Substitutions in a minibinder against diaminopimelate epimerase

How does a small protein hold on to a surface that mixes greasy side chains, charged groups and exposed backbone? Each asks for a different partner, and any polar group stripped of its water needs something in return. That is the problem posed by this site on diaminopimelate epimerase from Natranaerobius thermophilus. Every verdict on binding here is computed from structures that are themselves predicted, and nothing is measured.

Here is the target: MKFEKMHGLGNDFILMKDFQRNYPDLAKRLCDRRFGIGADGLVIYSSCKNSNINADYQMRIYNSDGSEAEMCGNAIRCLAKYLAKTEETDGKRLAIATTAGIKRVEIVENFDLMGEINLSGMVGSQEQLVKVNMEKPLLKSSDIPLAVKNDRNDIARQRPIDTPYGIYYLTEVSTGPPHAVIFVQNLLPEEQLLELGPIIEKHDLFPYGTNVEFVKVESSNHLRVQVWERGAGKTLACGTGACAVVVAATINGFCNGMAYVELPGGKLFINWDNNTEELYMIGPAEHVYSGELNNQIFY

And here is the starting binder, 80 residues long: DEDVNEGKFGLPDSPEAALALVQAIRAARTDDEVRALLQAAGHRNAKVEKTETEVRILIRARLPGAEDEIVALRFRVPLN

Backbone model:
Amino acid sequence: MKFEKMHGLGNDFILMKDFQRNYPDLAKRLCDRRFGIGADGLVIYSSCKNSNINADYQMRIYNSDGSEAEMCGNAIRCLAKYLAKTEETDGKRLAIATTAGIKRVEIVENFDLMGEINLSGMVGSQEQLVKVNMEKPLLKSSDIPLAVKNDRNDIARQRPIDTPYGIYYLTEVSTGPPHAVIFVQNLLPEEQLLELGPIIEKHDLFPYGTNVEFVKVESSNHLRVQVWERGAGKTLACGTGACAVVVAATINGFCNGMAYVELPGGKLFINWDNNTEELYMIGPAEHVYSGELNNQIFY
Amino acid sequence: DEDVNEGKFGLPDSPEAALALVQAIRAARTDDEVRALLQAAGHRNAKVEKTETEVRILIRARLPGAEDEIVALRFRVPLN
């Protein structure tokens, strides 16, 4: 069995072509860092050439605990970069089907889109980045959705919510999942994040819960972010969260539709295109090594 | 049994350290230098073959939860 080891911002994956196995169990074994290959997840991909799916490839993501993820921005960047290199594609642009829908990806050359923000020192020696179309954000209270009576079509820029730790001001954005974005003067101590995160995640304003981002604005093109993911808690990176943060920062007048977003796990460049209203996430993917397993136990 | 790695099966946990190890393996001149790099990364019993075009590496280790089972990982580091 052949595989590729790759990472995006330190989030590493084992990439394998689909060979029809029990992938939850295989992910647990292969992702084990002592007794397996070691990774945060297993990415299974296949060609859509002989299917009814209107995409070039299909991707499934299995976490190291065997659970399935719908989408991961780091994983799709890794797969896109790998597939573009293998000459199994017509070019630098791909459509990849995920359980979160069809995602359009593009390999972009060194800084054509990022000439205003230098990411080269953050991504090592990589000259090529992966651009992912993250689609349009939703801002109206009814679209997120919020549990509100009288402002279903309102866009919230600084909605007060009452918590045991005081009043916080939210900007709510959907980038697929809902996000509650909170601008702070200083990022929270870890103990405050662990207490406040679940309170906001499960606040009754959100009928299905929310992801939570605490944001410090460093400049008009640089945002620092702490993430509390719905159902997962504190995480190192969230691609839909980075997108939501730039949307929220833009409608609050902190940036002009584009910024690099500094997450605990690394940096992403987000562009909210003024003409199309689509979000683009641009970030690195790095190849670590190629390998092959020859033990049938992994088979 | 002497060929079985009793430690880590995978490369270093950090992606930056794994990439640095791969680059160092490409720069190594001898099989012994490659083995020393792998040993420092926790792979004491790796088998190494340097060819004109690639470095071939074999790591054998025990599986988690299946204590008597031995798995082999073969990977290749291209020299160009």

We begin with this design as the running best, and each variant makes one substitution in whichever design holds that place.

1. With binder Phe9 changed to Asp, interaction with the target is predicted to be disfavoured. The ring of this loop residue rests against target Phe35, Gly36, Ile37 and Leu293, whereas the Asp variant has no reliably modelled placement. A charge is probably costly in such nonpolar surroundings, and Phe9 stays.

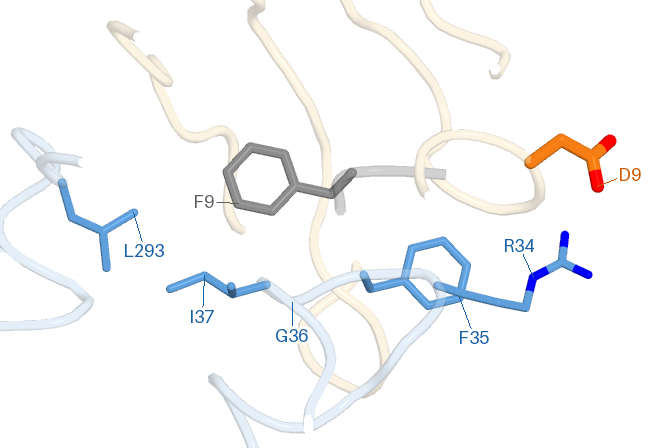
Binder Phe9 to Asp, laid onto the earlier pose, with the old side chain gray, the new one orange, and target residues including Phe35, Ile37 and Leu293 blue. Throughout, dashed lines are the polar contacts of just the one model drawn; the description keeps to bonds found in a majority of the models.

2. The Gly10 to Tyr variant of the binder loses predicted affinity. This loop glycine makes a backbone hydrogen bond with target Gly36, and with Tyr the binding arrangement becomes uncertain. The close approach may need glycine's small size or its freedom to bend, and we keep Gly10.

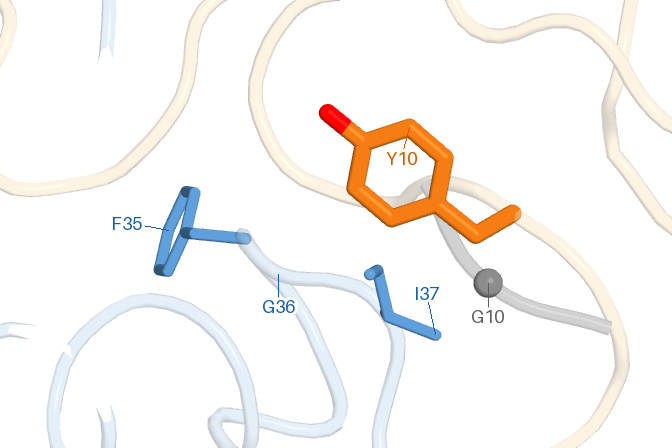
Binder Gly10 to Tyr, with target Phe35, Gly36 and Ile37.

3. The likely effect of changing binder Pro64 to Phe is weaker modelled binding. Proline lies against target Phe35, but the variant cannot be placed with confidence. Perhaps proline's rigidity shapes this loop in a way that an aromatic side chain cannot. Pro64 remains.

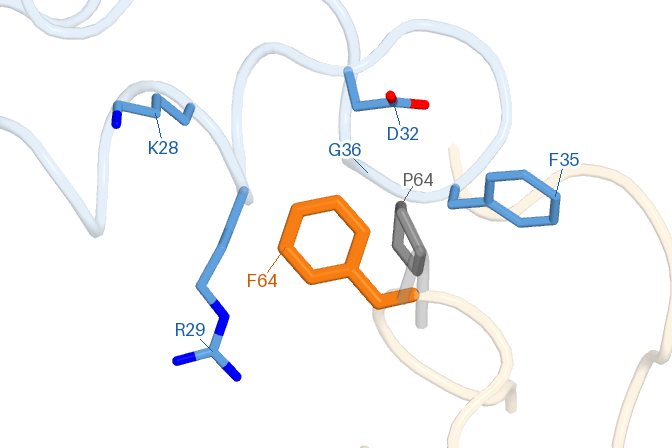
Binder Pro64 to Phe, with target Arg29, Asp32 and Phe35.

4. If we change binder Leu63 to Phe, binding is expected to be comparable. From the same loop, leucine touches target Ile297, while the ring also reaches target Arg29, Phe35 and Gly36. Wider contact brings no evident benefit, so Leu63 stays.

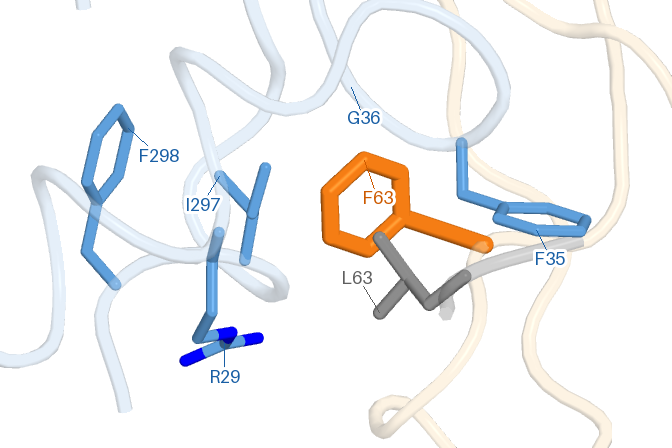
Binder Leu63 to Phe, with target Arg29, Phe35, Gly36 and Ile297.

5. Switch Arg74 to Ile and the binder is predicted to bind much like the running best. Either residue, in the binder's third strand, makes a backbone hydrogen bond with target Glu292. That main-chain role probably explains the tolerance, and we keep Arg74.

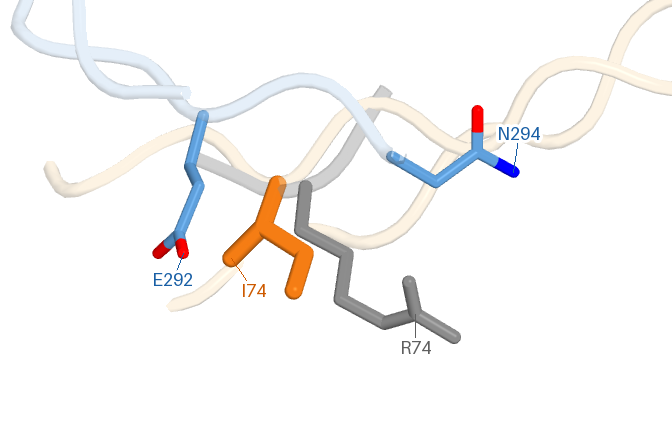
Binder Arg74 to Ile, with target Glu292 and Asn294.

6. If the binder undergoes Phe75 to Val, its complex is predicted to form far more readily. Both side chains meet target Tyr289 from the third strand, and elsewhere binder Arg26 gains a hydrogen bond to the backbone of target Val288. Valine is smaller and well suited to strands, so it may let the surfaces settle together, although the contacts alone hardly explain so large a gain. This becomes the running best.

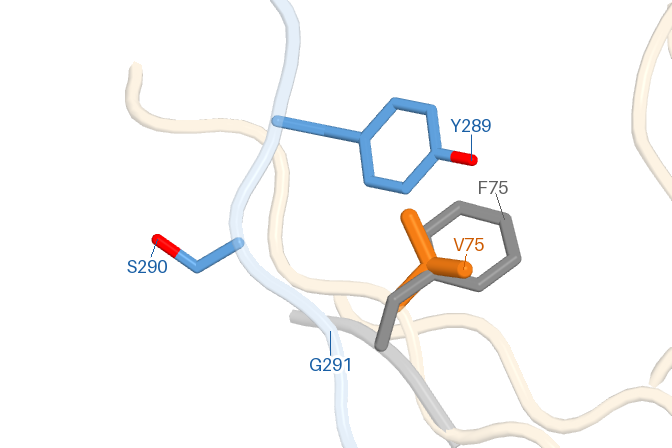
Binder Phe75 to Val, with target Tyr289, Ser290 and Gly291.

7. Under the binder's Ala66 to Tyr substitution, predicted interaction is essentially unaffected. This loop position, previously without a steady partner, now touches target Ile297. The backbone of binder Asp13 gains a hydrogen bond to target Arg33, while binder Arg26 loses its bond to target Val288. These changes may offset each other or simply matter little, and Ala66 stays.

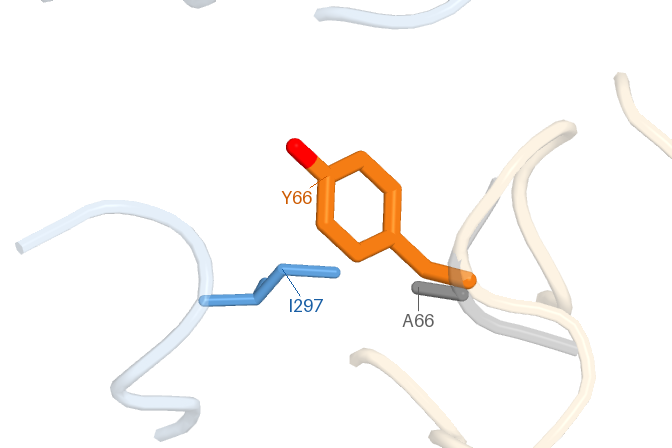
Binder Ala66 to Tyr, with target Ile297.

8. The Leu73 to Phe variant of the binder loses a great deal of predicted affinity. Leucine, in the third strand, fits against target Phe3 and Leu293, and with Phe no dependable binding arrangement emerges. Both residues are hydrophobic, which suggests that the trouble is the ring's size and shape. We keep Leu73.

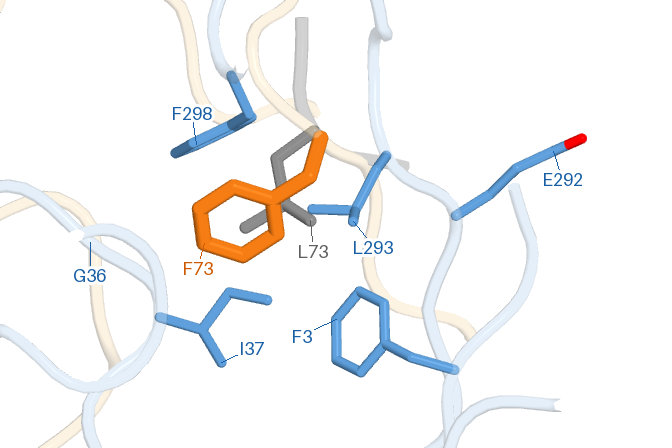
Binder Leu73 to Phe, with target Phe3, Ile37, Leu293 and Phe298.

9. The expected effect of changing binder Ala18 to Glu is that binding gets stronger. Alanine, in the first helix, has no steady contact with the target. Glutamate reaches far enough to form a salt bridge with target Lys5 and lean on target Val288. These gains apparently outweigh the nearby negative charge of target Asp12, and Glu18 joins Val75 in the running best.

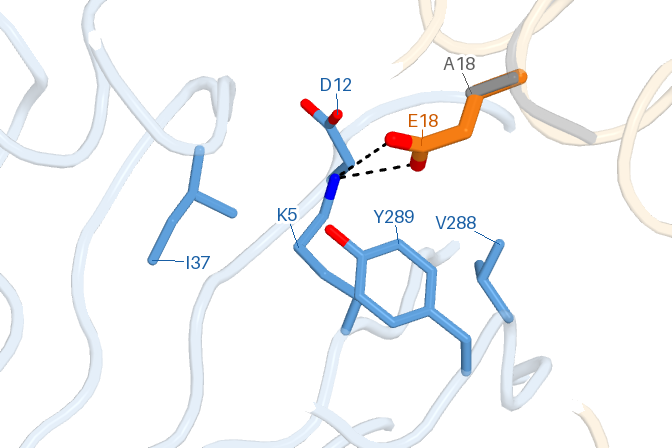
Binder Ala18 to Glu, with target Lys5, Asp12 and Val288.

10. If we change binder Leu63 to Ile, predicted binding is comparable. Leucine by now lies on target Phe35, whereas isoleucine meets target Gln296. Binder Phe9 picks up target Ile37 and Ile297 but loses its backbone bond to target Arg34. Binder Pro64 leaves target Phe35, and the backbone of binder Val71 bonds to target Asn294. This looks like an even trade, so Leu63 remains.

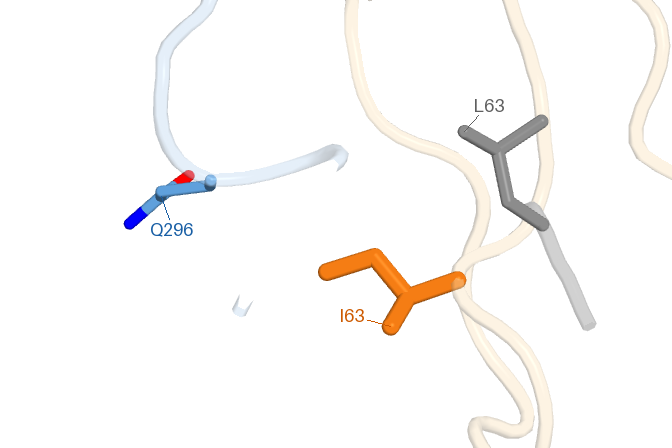
Binder Leu63 to Ile, with the old binder laid onto the new pose beside target Gln296.

11. Switch Phe9 to Met and the binder is expected to bind about as well as the running best. Methionine keeps the backbone bond to target Arg34 and the contacts with target Phe35, Gly36 and Leu293, adding target Ile37 and Phe298. A flexible nonpolar chain seems able to stand in for the ring, but it is not carried forward.

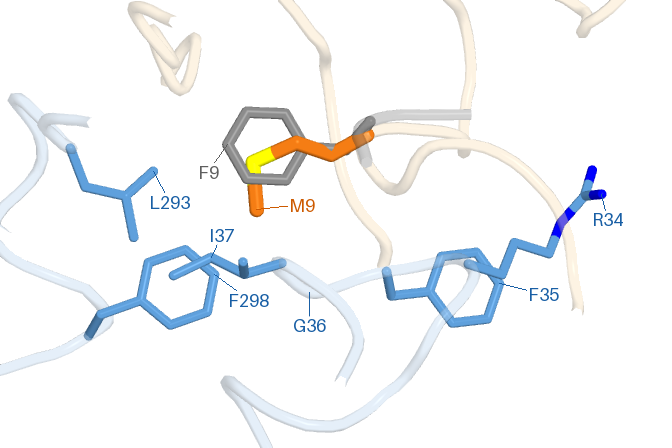
Binder Phe9 to Met, with target Arg34, Phe35, Leu293 and Phe298.

12. If the binder undergoes Glu18 to Trp, its complex is predicted to form less readily. Tryptophan still touches target Val288 but cannot make the salt bridge to target Lys5. Elsewhere, binder Leu63 and Pro64 leave target Phe35, and binder Phe9 loses its bond to target Arg34, as new contacts form with target Asn294 and Ile297. The missing charge pair is a plausible cause, though those shifts may contribute. Glu18 stays.

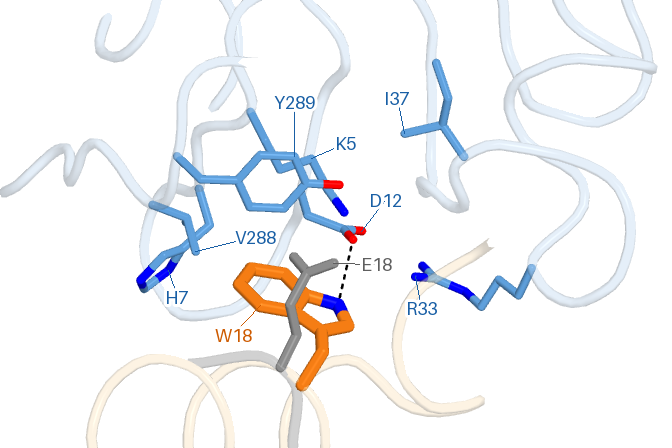
Binder Glu18 to Trp, with target Lys5, Asp12 and Val288.

13. With binder Asp13 changed to Ala, the modelled interaction is about as favourable as before. This loop aspartate only grazes target Arg33, while alanine hydrogen bonds to it through the backbone, and binder Phe9 loses its bond to target Arg34. The acidic group appears to contribute little, and the running best is unchanged.

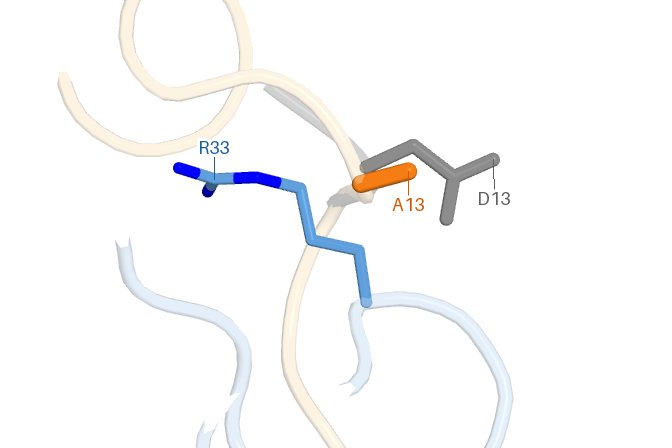
Binder Asp13 to Ala, with target Arg33.

14. The Phe9 to Leu variant of the binder gains predicted affinity. Leucine keeps the backbone bond to target Arg34 and the contact with target Gly36, and trades target Phe35 and Leu293 for Phe298. Alongside Asp and Met, this suggests a nonpolar site where fit matters more than breadth of contact. Leu9 enters the running best.

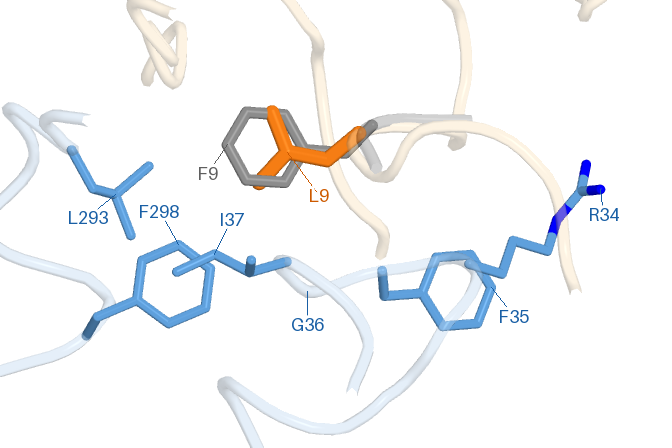
Binder Phe9 to Leu, with target Arg34, Phe35, Gly36 and Phe298.

15. The predicted effect of changing binder Pro15 to Gly is that binding gets neither stronger nor weaker. Proline, in the first helix, sits against target Asp12 and Arg33, which glycine scarcely reaches. Binder Glu18 also loses touch with target Val288. A new hydrogen bond from binder Arg26 to the backbone of target His287 may compensate. We keep Pro15.

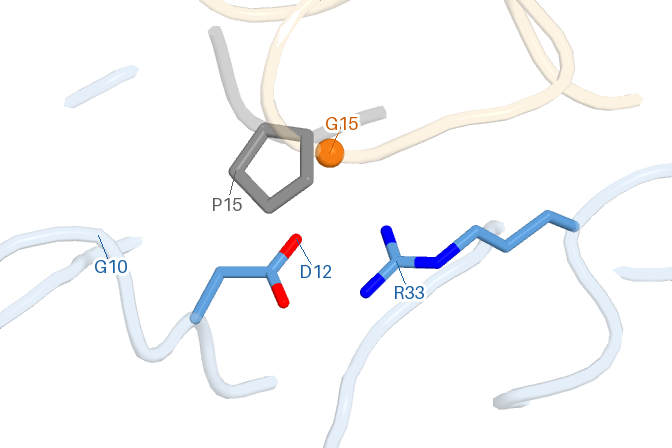
Binder Pro15 to Gly, with target Gly10, Asp12 and Arg33.

16. If we change binder Leu19 to Ser, binding is expected to be poorer. Leucine extends from the first helix onto target His7, while serine only brushes target His7 and Val288, and binder Pro15 loses contact with target Arg33. The short polar side chain probably leaves this patch poorly covered, so Leu19 stays.

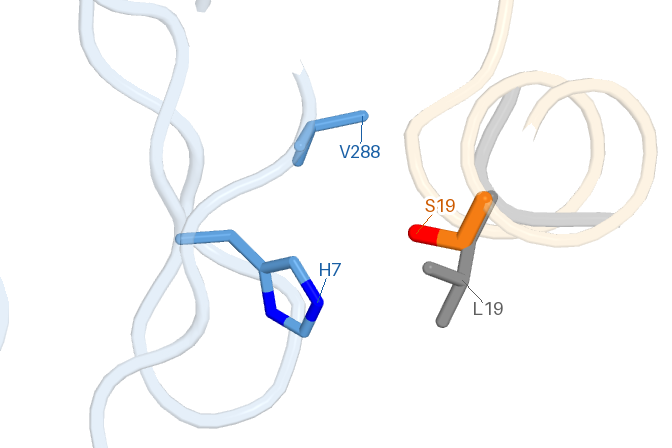
Binder Leu19 to Ser, with target His7 and Val288.

17. Switch Ile70 to Asn and the binder ends up level with the running best in predicted binding. Both loop residues use their backbone to hydrogen bond with target Asn295, which is presumably why the side chain makes little difference. Ile70 remains.

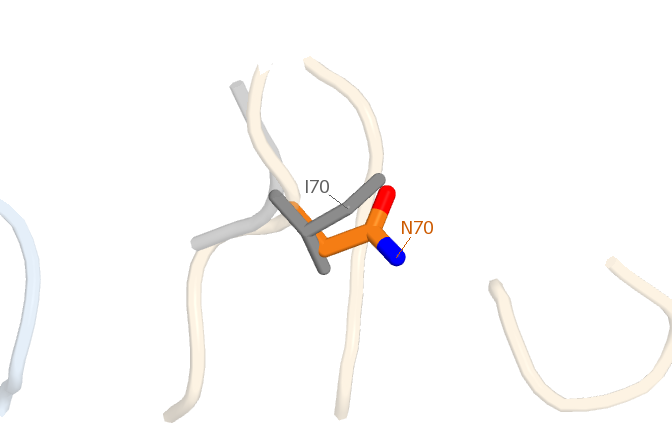
Binder Ile70 to Asn, with no target residue close enough to be drawn.

The best design overall combines Phe75 to Val, Ala18 to Glu and Phe9 to Leu. It has a confidently modelled interface and is predicted to bind far better than the start.

Here is its sequence: DEDVNEGKLGLPDSPEAELALVQAIRAARTDDEVRALLQAAGHRNAKVEKTETEVRILIRARLPGAEDEIVALRVRVPLN

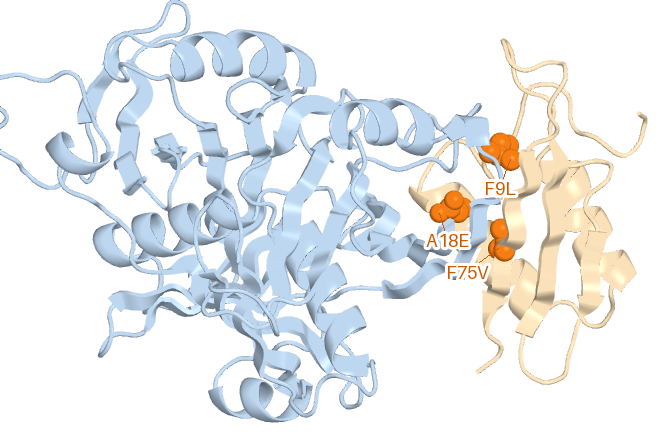
The whole final complex, with the target pale blue, the binder pale orange, and the substituted binder residues Leu9, Glu18 and Val75 as orange spheres.

So what does this target want? The predictions favour a strand that pairs with its backbone, with binder Ala72, Arg74 and Arg76 bonding to target Asn294, Glu292 and Ser290. Between those bonds they favour aliphatic side chains of modest size: binder Leu73 against target Phe3 and Leu293, and binder Val75 against target Tyr289.

In the binder's loops, they favour leucine at position 9, glycine at 10 and proline at 64. In its first helix, they favour glutamate at 18 to meet target Lys5, and leucine at 19 to cover target His7. Binder positions 13, 15, 63, 66, 70 and 74 tolerate the substitutions tried.

The predictions argue against putting a negative charge at binder position 9, giving up the salt bridge at 18, or placing a small polar residue at 19. They also discourage aromatic bulk at 10, 64, 73 and 75. On this surface, a side chain that fits appears to be worth more than one that is simply larger.